# A minibinder on the surface of a dephospho-CoA kinase

The surface this binder covers is a patch of greasy and aromatic helical side chains, bordered by a short strand, loops and charged residues. It belongs to the GTP-dependent dephospho-CoA kinase of a Candidatus Bathyarchaeota archaeon, and the sequence used may be one domain of that protein. The binder, 71 residues long, meets it with four strands and their loops.

Target: MFATVGDYVTQHIIEADIHPDIAVIDHRIMREDVEPLEFQREKIFVKNPPGSITIEAQEMLHKAITFNRKLGVVVEGEEDLLVLPLMAMMPTGSVIVYGQPREGMVVVTLTEERRRWAKNFMTMMEEKAN

Starting binder: NNSLQELEEELTDEKIKKEAKRRVKELFGIDDIIVRIARNEETQKRFYIIFSPKGEILGWATSEGEFNFLQ

Predicted structure:
């Protein structure tokens, strides 16, 4: 399974005629001077405030993964931390491409070790207030 | 209220970031890092996601000083 995270990464991958199974972007109008015309896929919308990995975001990402459609996940807030739940939920052998401010694109090949590490983080991150 | 709590968080952030940088250098030989902060929505517990300068995920830490590195 193939996912992209970030508007710039997603745009570049699609412009190269590579079509991710899941594309996570933070706003429909992310580039003021660019219309998302090439991003014509079914979209689901989720709120994820800065510095958060919300339950809503996790549920929507799980849905996007399990329905196996070429979906766009439009995030109100910040999408960069959502790489972590993707690593926890996607099948082993999946590829995730995401952007960082300084280095451009980073490619993660999801090994079972990386998947377990991400699941452990999400368990700690989801700890209930009881 | 919140301003005192924010100051305490900033001091903790700086402490964790400094320790993360030290551990990353020891474990990976990398002199610099990028840190992103995530919060549990219900408990407000803080997590520090540690990246290499190239953007590779290296690990995470907690405000209590727990570290978990990804090889």

Nothing here is measured: the structures are predicted, and every verdict on binding is inferred from them. Each candidate carries one or two replacements in the binder and is compared with the parent, the best design so far.

## The strands and the tail

What happens when Phe47→Trp enlarges a ring on the binder's second strand?

Prediction: binding is about the same. Either ring lies against the target's Phe121, Met124 and Met125, so the larger one finds no new partner. Elsewhere, binder Glu41 gains a hydrogen bond to target Ser52, and binder Lys45 loses its salt bridge to target Glu127.

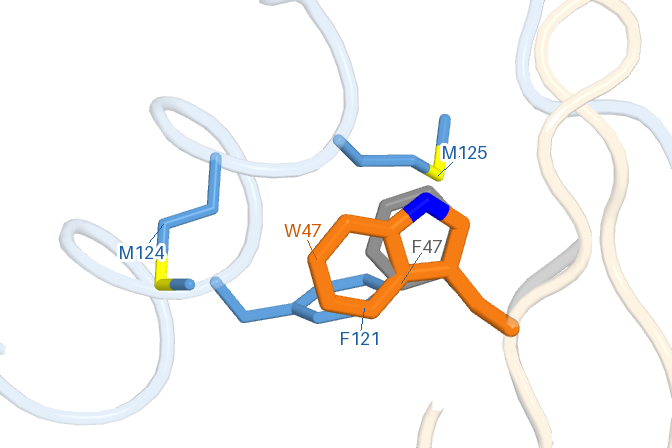
Phe47→Trp beside target Phe121, Met124 and Met125, with the old side chain gray, the new one orange and target residues blue. Each close-up shows one of several predicted models, with close polar atoms joined by dashes; a bond that most other predictions lack is treated as absent in the text.

Does Ile37→Val, on the first strand, make a difference?

Prediction: the complex is about as stable as before. Isoleucine only grazes the target's Gly51, and valine grazes Gly51 and Leu81. With so little contact, the missing carbon probably has little to cost.

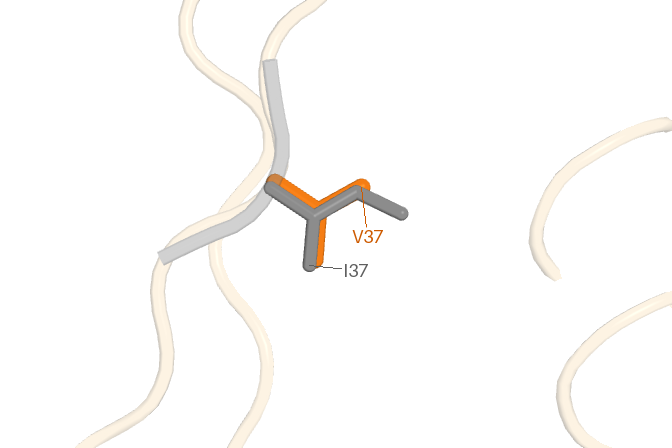
Ile37→Val, with no target residue near enough to be drawn.

What about Gln71→Leu, at the tip of the tail?

Prediction: no appreciable change in binding. Polar or greasy, this side chain merely brushes the target's Glu113, an acid that offers leucine little to bury itself against.

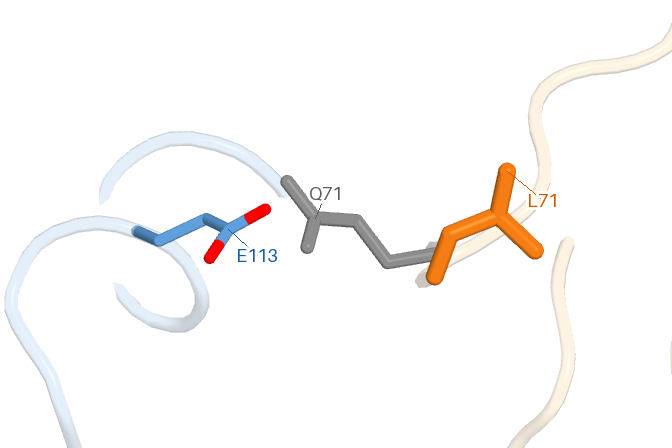
Gln71→Leu near target Glu113.

How does Arg36→Glu/Glu66→Asn fare, with a charge reversed on the first strand and another removed from the fourth?

Prediction: it binds about as well as the parent. Arg36 forms a salt bridge with the target's Asp80, whereas glutamate sits near the like charges of target Glu78 and Asp80 and leans on Leu81. Position 66 makes no lasting contact either way. The contacts do not explain this tolerance, but the salt bridge appears dispensable.

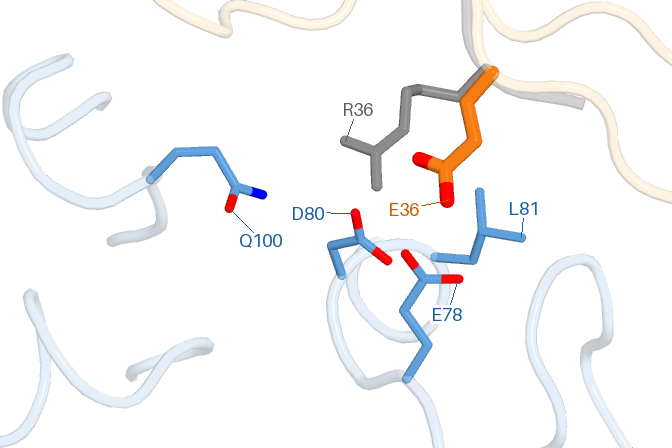
Arg36→Glu among target Glu78, Asp80, Leu81 and Gln100.

## The loops and the face of the sheet

What does Pro53→Val do in the loop after the second strand?

Prediction: stability is essentially unchanged. Both residues just skim the target's Glu103, and the loop seems able to do without proline's rigidity.

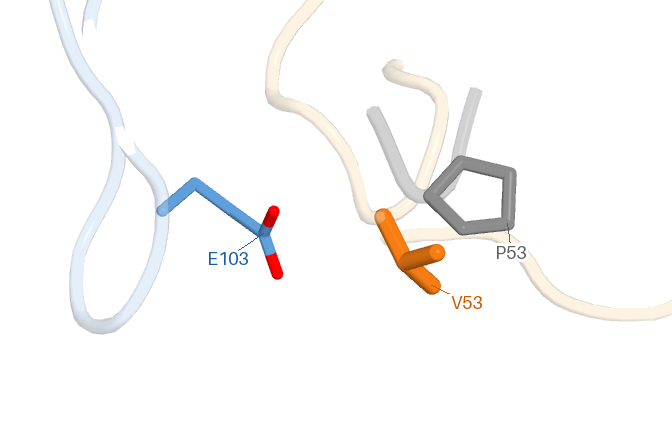
Pro53→Val near target Glu103.

And if prolines go in, with Arg36→Pro/Glu56→Pro?

Prediction: the pair destabilizes the complex. The parent's Arg36 pairs with target Asp80, and its Glu56 lightly touches target Tyr98 and Val106, but the candidate cannot be placed reliably. Since the glutamate candidate tolerates losing that salt bridge, backbone strain is a likelier cause: proline restricts the chain and lacks the amide hydrogen used in strand pairing. Either proline could be responsible.

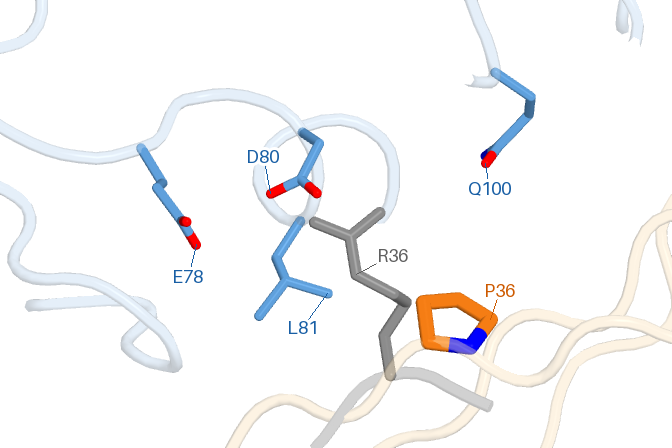
Arg36→Pro, laid onto the parent's pose, with target Glu78, Asp80, Leu81 and Gln100.

What follows from Ile49→Leu/Trp60→Ile, on the second and third strands?

Prediction: weaker binding, with no dependable pose. In the parent, Ile49 rests on the target's Leu84 and Phe121, and Trp60 covers its Trp117, Phe121 and Met124. Removing the broad ring may leave a gap, and leucine may fit differently from isoleucine, but the two effects cannot be separated.

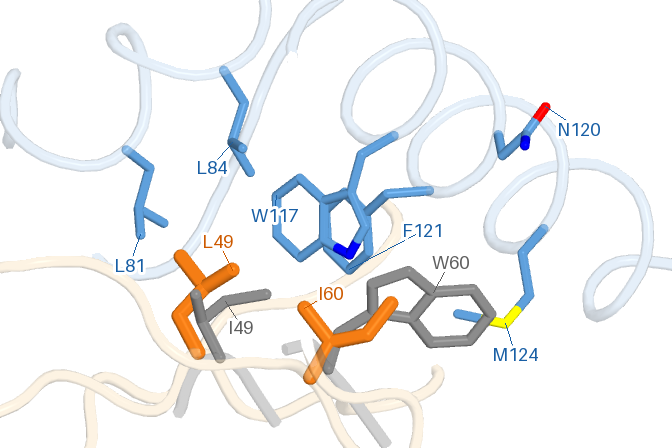
Ile49→Leu/Trp60→Ile with target Leu81, Leu84, Trp117, Asn120, Phe121 and Met124.

Suppose Arg39→Gln/Lys54→Gln removes two positive charges. What then?

Prediction: affinity stays roughly where it is. Binder residue 39 bonds to the target's Gly51 backbone to backbone, which glutamine does as well as arginine. Residue 54 remains at the fringe of target Glu103 and Val106.

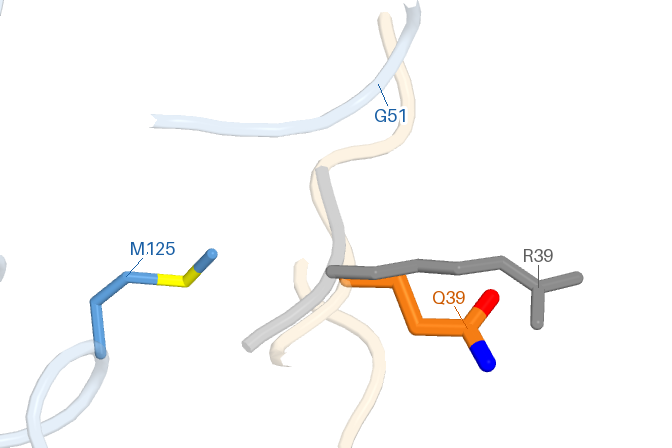
Arg39→Gln beside target Gly51 and Met125.

How does the complex respond to Ala38→Phe/Glu42→Gly, in the first strand and the loop beyond it?

Prediction: it is destabilized, and the binder's placement becomes uncertain. The parent's Ala38 sits against target Met125, while Glu42 brushes target Lys128 and Ala129. Phenylalanine may be too bulky for the space, or glycine may loosen the loop; this candidate cannot tell us which.

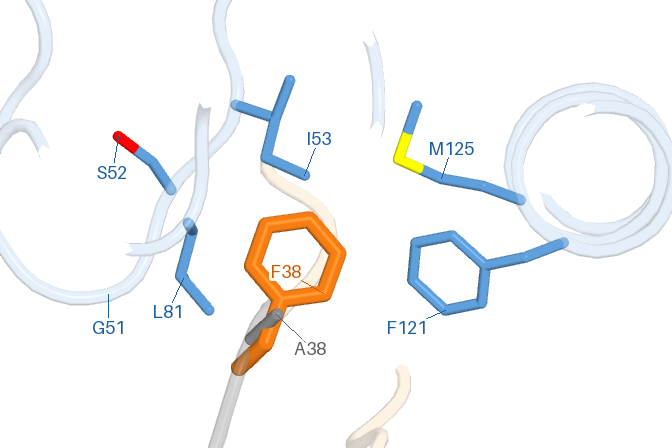
Ala38→Phe amid target Gly51, Ser52, Ile53, Leu81, Phe121 and Met125.

## The rim of the interface

What comes of Glu56→Met, a greasy residue in a loop?

Prediction: binding is comparable to the parent's. Glutamate hardly reaches the target's Tyr98 and Val106, while methionine settles against Val106. However, the backbone hydrogen bond from binder Gly55 to target Tyr98 disappears, as does the salt bridge of binder Lys45, so gains and losses may cancel.

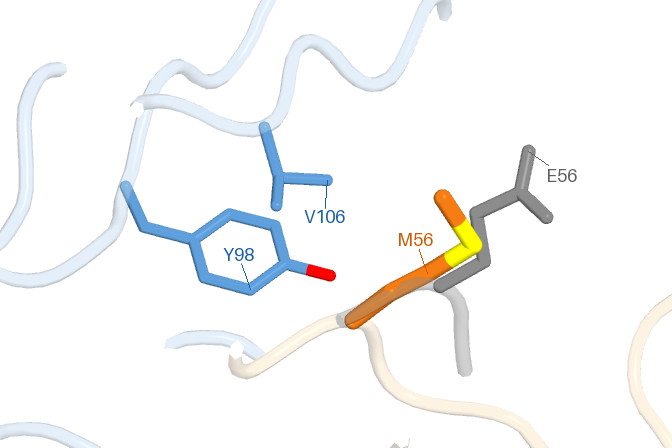
Glu56→Met beside target Tyr98 and Val106.

Nearby, what is the effect of Lys54→Leu?

Prediction: little changes in stability. Leucine lies more closely against the target's Glu103 than lysine does, but a charged partner presumably offers little reward for hydrophobic contact.

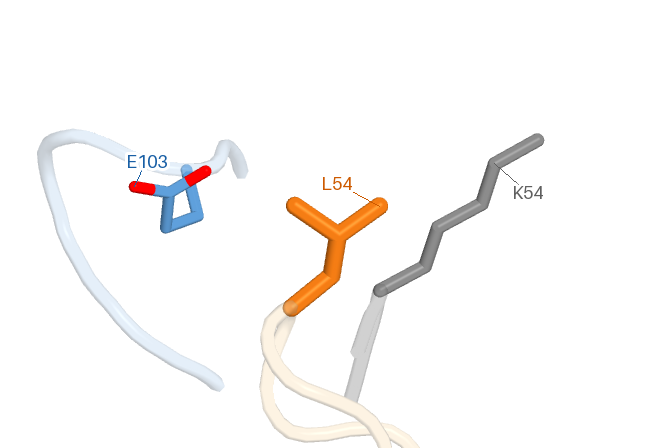
Lys54→Leu beside target Glu103.

On the fourth strand, does Phe69→His matter?

Prediction: the candidate binds much like its parent. Phenylalanine has only glancing contact with the target's Trp117, and the histidine version makes a backbone hydrogen bond to it. A new bond in a model need not mean a net gain.

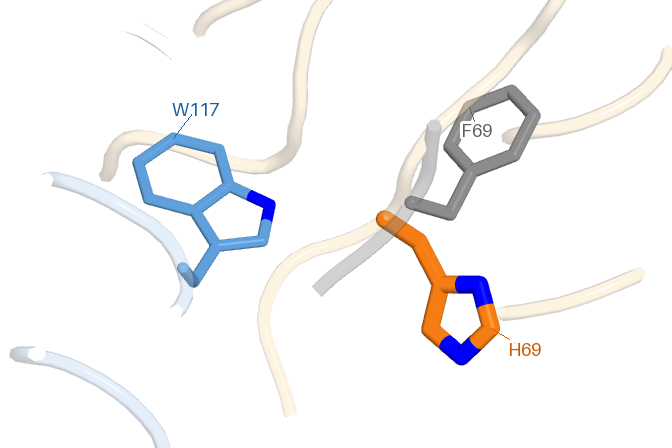
Phe69→His beside target Trp117.

What if two loops each lose an acid, through Glu41→Gln/Glu56→Leu?

Prediction: no clear shift in binding. Binder residue 41 trades its contact with target Thr54 for a faint one with Ser52, and Leu56 rests on target Val106, as methionine does. Neither acid seems essential.

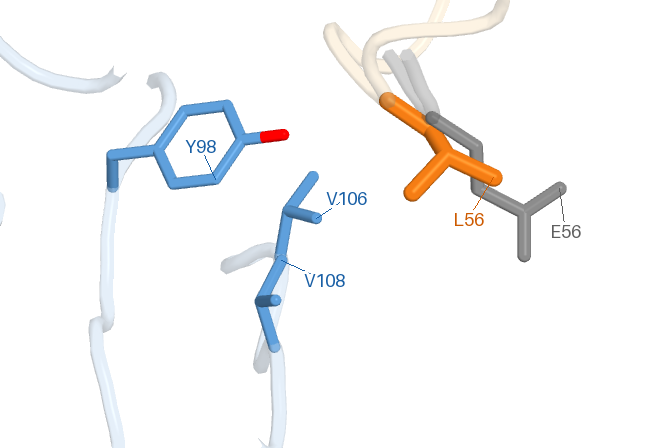
Glu56→Leu with target Tyr98, Val106 and Val108.

## The first strand and the flanking loops

Where does Ala38→Val lead?

Prediction: it stabilizes the complex. Alanine contacts the target's Met125, while valine also reaches Ser52, Ile53 and Leu81. Binder Asn40 gains a hydrogen bond to the backbone of target Met124, although binder Gly55 loses its bond to target Tyr98. A small branched residue, well suited to strands, seems to fill a hollow that phenylalanine may overfill. This candidate becomes the parent.

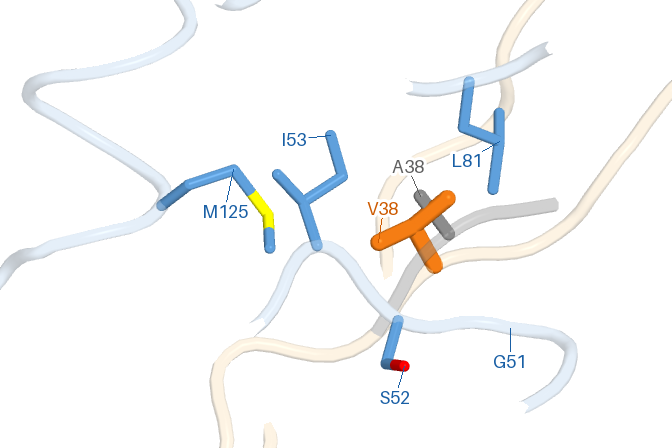
Ala38→Val amid target Gly51, Ser52, Ile53, Leu81 and Met125.

With Val38 in place, what does Glu56→Leu do alone?

Prediction: the complex is about equally stable. In this parent, glutamate already lies against the target's Val106, so leucine repeats an existing contact. Binder Asn68 gains a hydrogen bond to target Trp117 without changing the outcome.

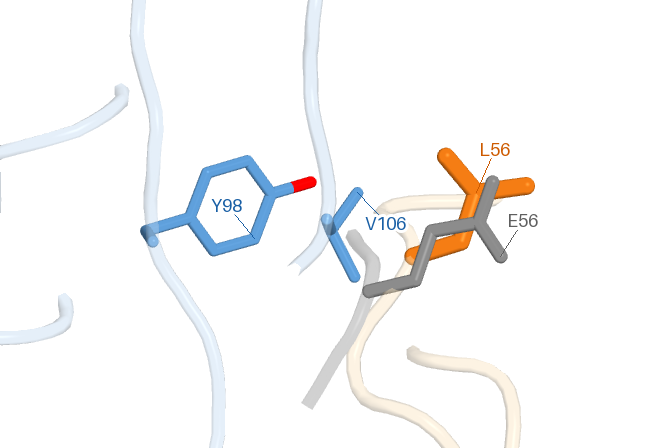
Glu56→Leu beside target Tyr98 and Val106.

How about Glu42→Val, in the loop after the first strand?

Prediction: this candidate binds more weakly. Glutamate lies along the target's Lys128 and hydrogen-bonds to the backbone of Ala129. Valine, short and nonpolar, scarcely reaches Ala129, and binder Asn40 loses its bond to target Met124. The glutamate probably steadies this loop, so its removal may also have hurt the earlier Ala38→Phe/Glu42→Gly candidate.

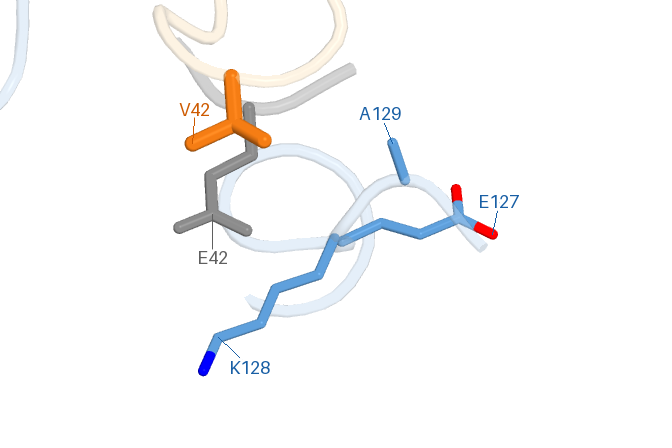
Glu42→Val near target Glu127, Lys128 and Ala129.

In the tail, what does Leu70→Met bring?

Prediction: much tighter binding. Both side chains contact the target's Met87, Arg114 and Trp117, and binder Gln71 now makes a backbone hydrogen bond to Arg114. Flexible, unbranched methionine may fit more snugly and let the tail settle, though the contacts alone hardly explain so large a gain. Met70 joins Val38 in the new parent.

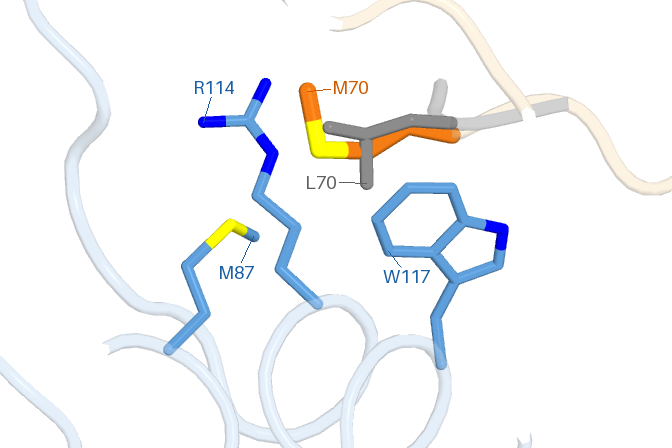
Leu70→Met among target Met87, Arg114 and Trp117.

## Across the sheet

What results from Ile37→Arg/Ile49→Ala, lengthening one side chain and shortening another?

Prediction: the complex is strongly destabilized. Residue 37 still only grazes the target's Gly51. Ile49, however, nestles against target Leu81, Leu84 and Phe121, while alanine keeps just faint contact with Leu81 and Phe121. Binder Val38 also loses target Ser52, and binder Glu42 its bond to target Ala129. A cavity at 49 is the likelier cause, though neither replacement is tested alone.

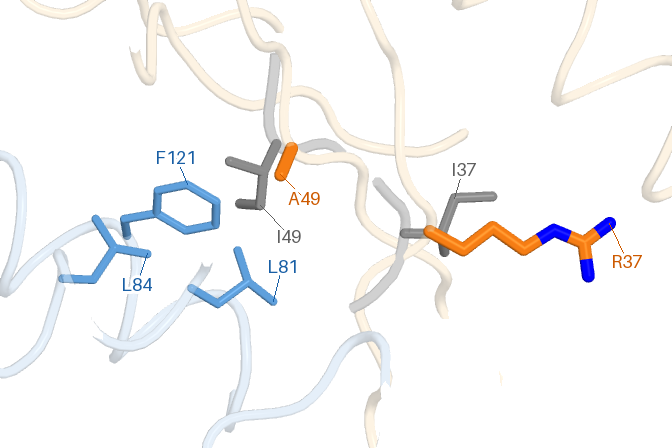
Ile37→Arg/Ile49→Ala with target Leu81, Leu84 and Phe121.

And Arg36→Lys/Trp60→Tyr, which keeps a positive charge and an aromatic ring?

Prediction: the pair binds more tightly. Lysine preserves this parent's salt bridges to the target's Glu78 and Asp80 and also lies against Asp80. Tyrosine covers target Trp117, Phe121 and Met124, as tryptophan does. A subtly better fit at either site is plausible, but neither replacement can take the credit alone. Both are kept.

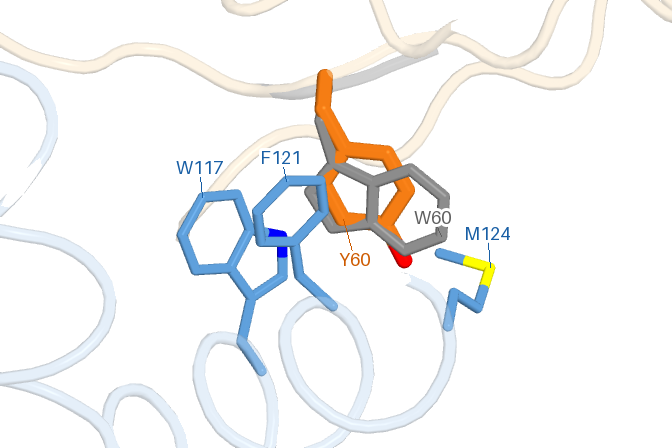
Trp60→Tyr against target Trp117, Phe121 and Met124.

## What this target wants from a binder

The best design carries Arg36→Lys/Ala38→Val/Trp60→Tyr/Leu70→Met. It has a confidently modelled interface and is predicted to bind far more tightly than the starting binder.

Final binder: NNSLQELEEELTDEKIKKEAKRRVKELFGIDDIIVKIVRNEETQKRFYIIFSPKGEILGYATSEGEFNFMQ

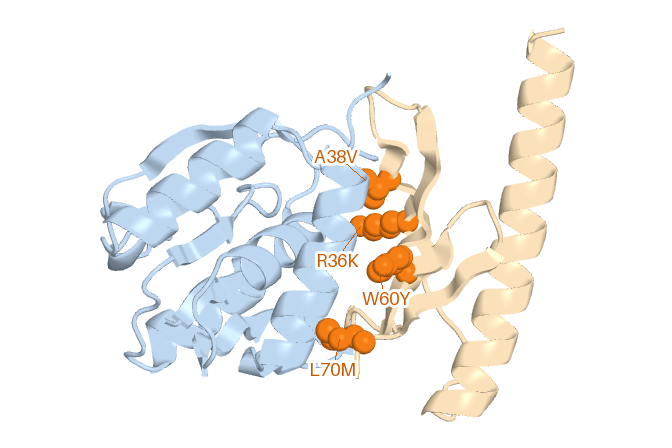
The final complex, with the target pale blue, the binder pale orange and the side chains that differ from the start as orange spheres.

The predictions favor a closely fitted hydrophobic centre. Binder Phe47, Ile49, Ile57 and Tyr60 cover the target's Leu81, Val83, Leu84, Trp117, Phe121 and Met124. Aromatic rings suit 47 and 60, and isoleucine suits 49. The clearest individual gains flank this centre: valine at 38, in the hollow by target Ile53, Leu81 and Met125, and above all methionine at 70, against target Met87, Arg114 and Trp117.

At the edges, the models favor keeping binder Glu42 beside target Lys128. Lys36 complements the target's Glu78 and Asp80, though a positive charge there appears optional, as does the salt bridge of binder Lys45. Hydrogen bonds from binder Arg39 and Asn40 to the target's backbone help seat the first strand. Greasier residues at binder positions 54, 56 and 71 bring no predicted benefit.

The predictions argue against valine at 42. With less certainty, because each comes in a pair, they also disfavor shrinking or reshaping Ile49, removing the ring at 60, a bulky ring at 38, glycine at 42 and proline at 36 or 56.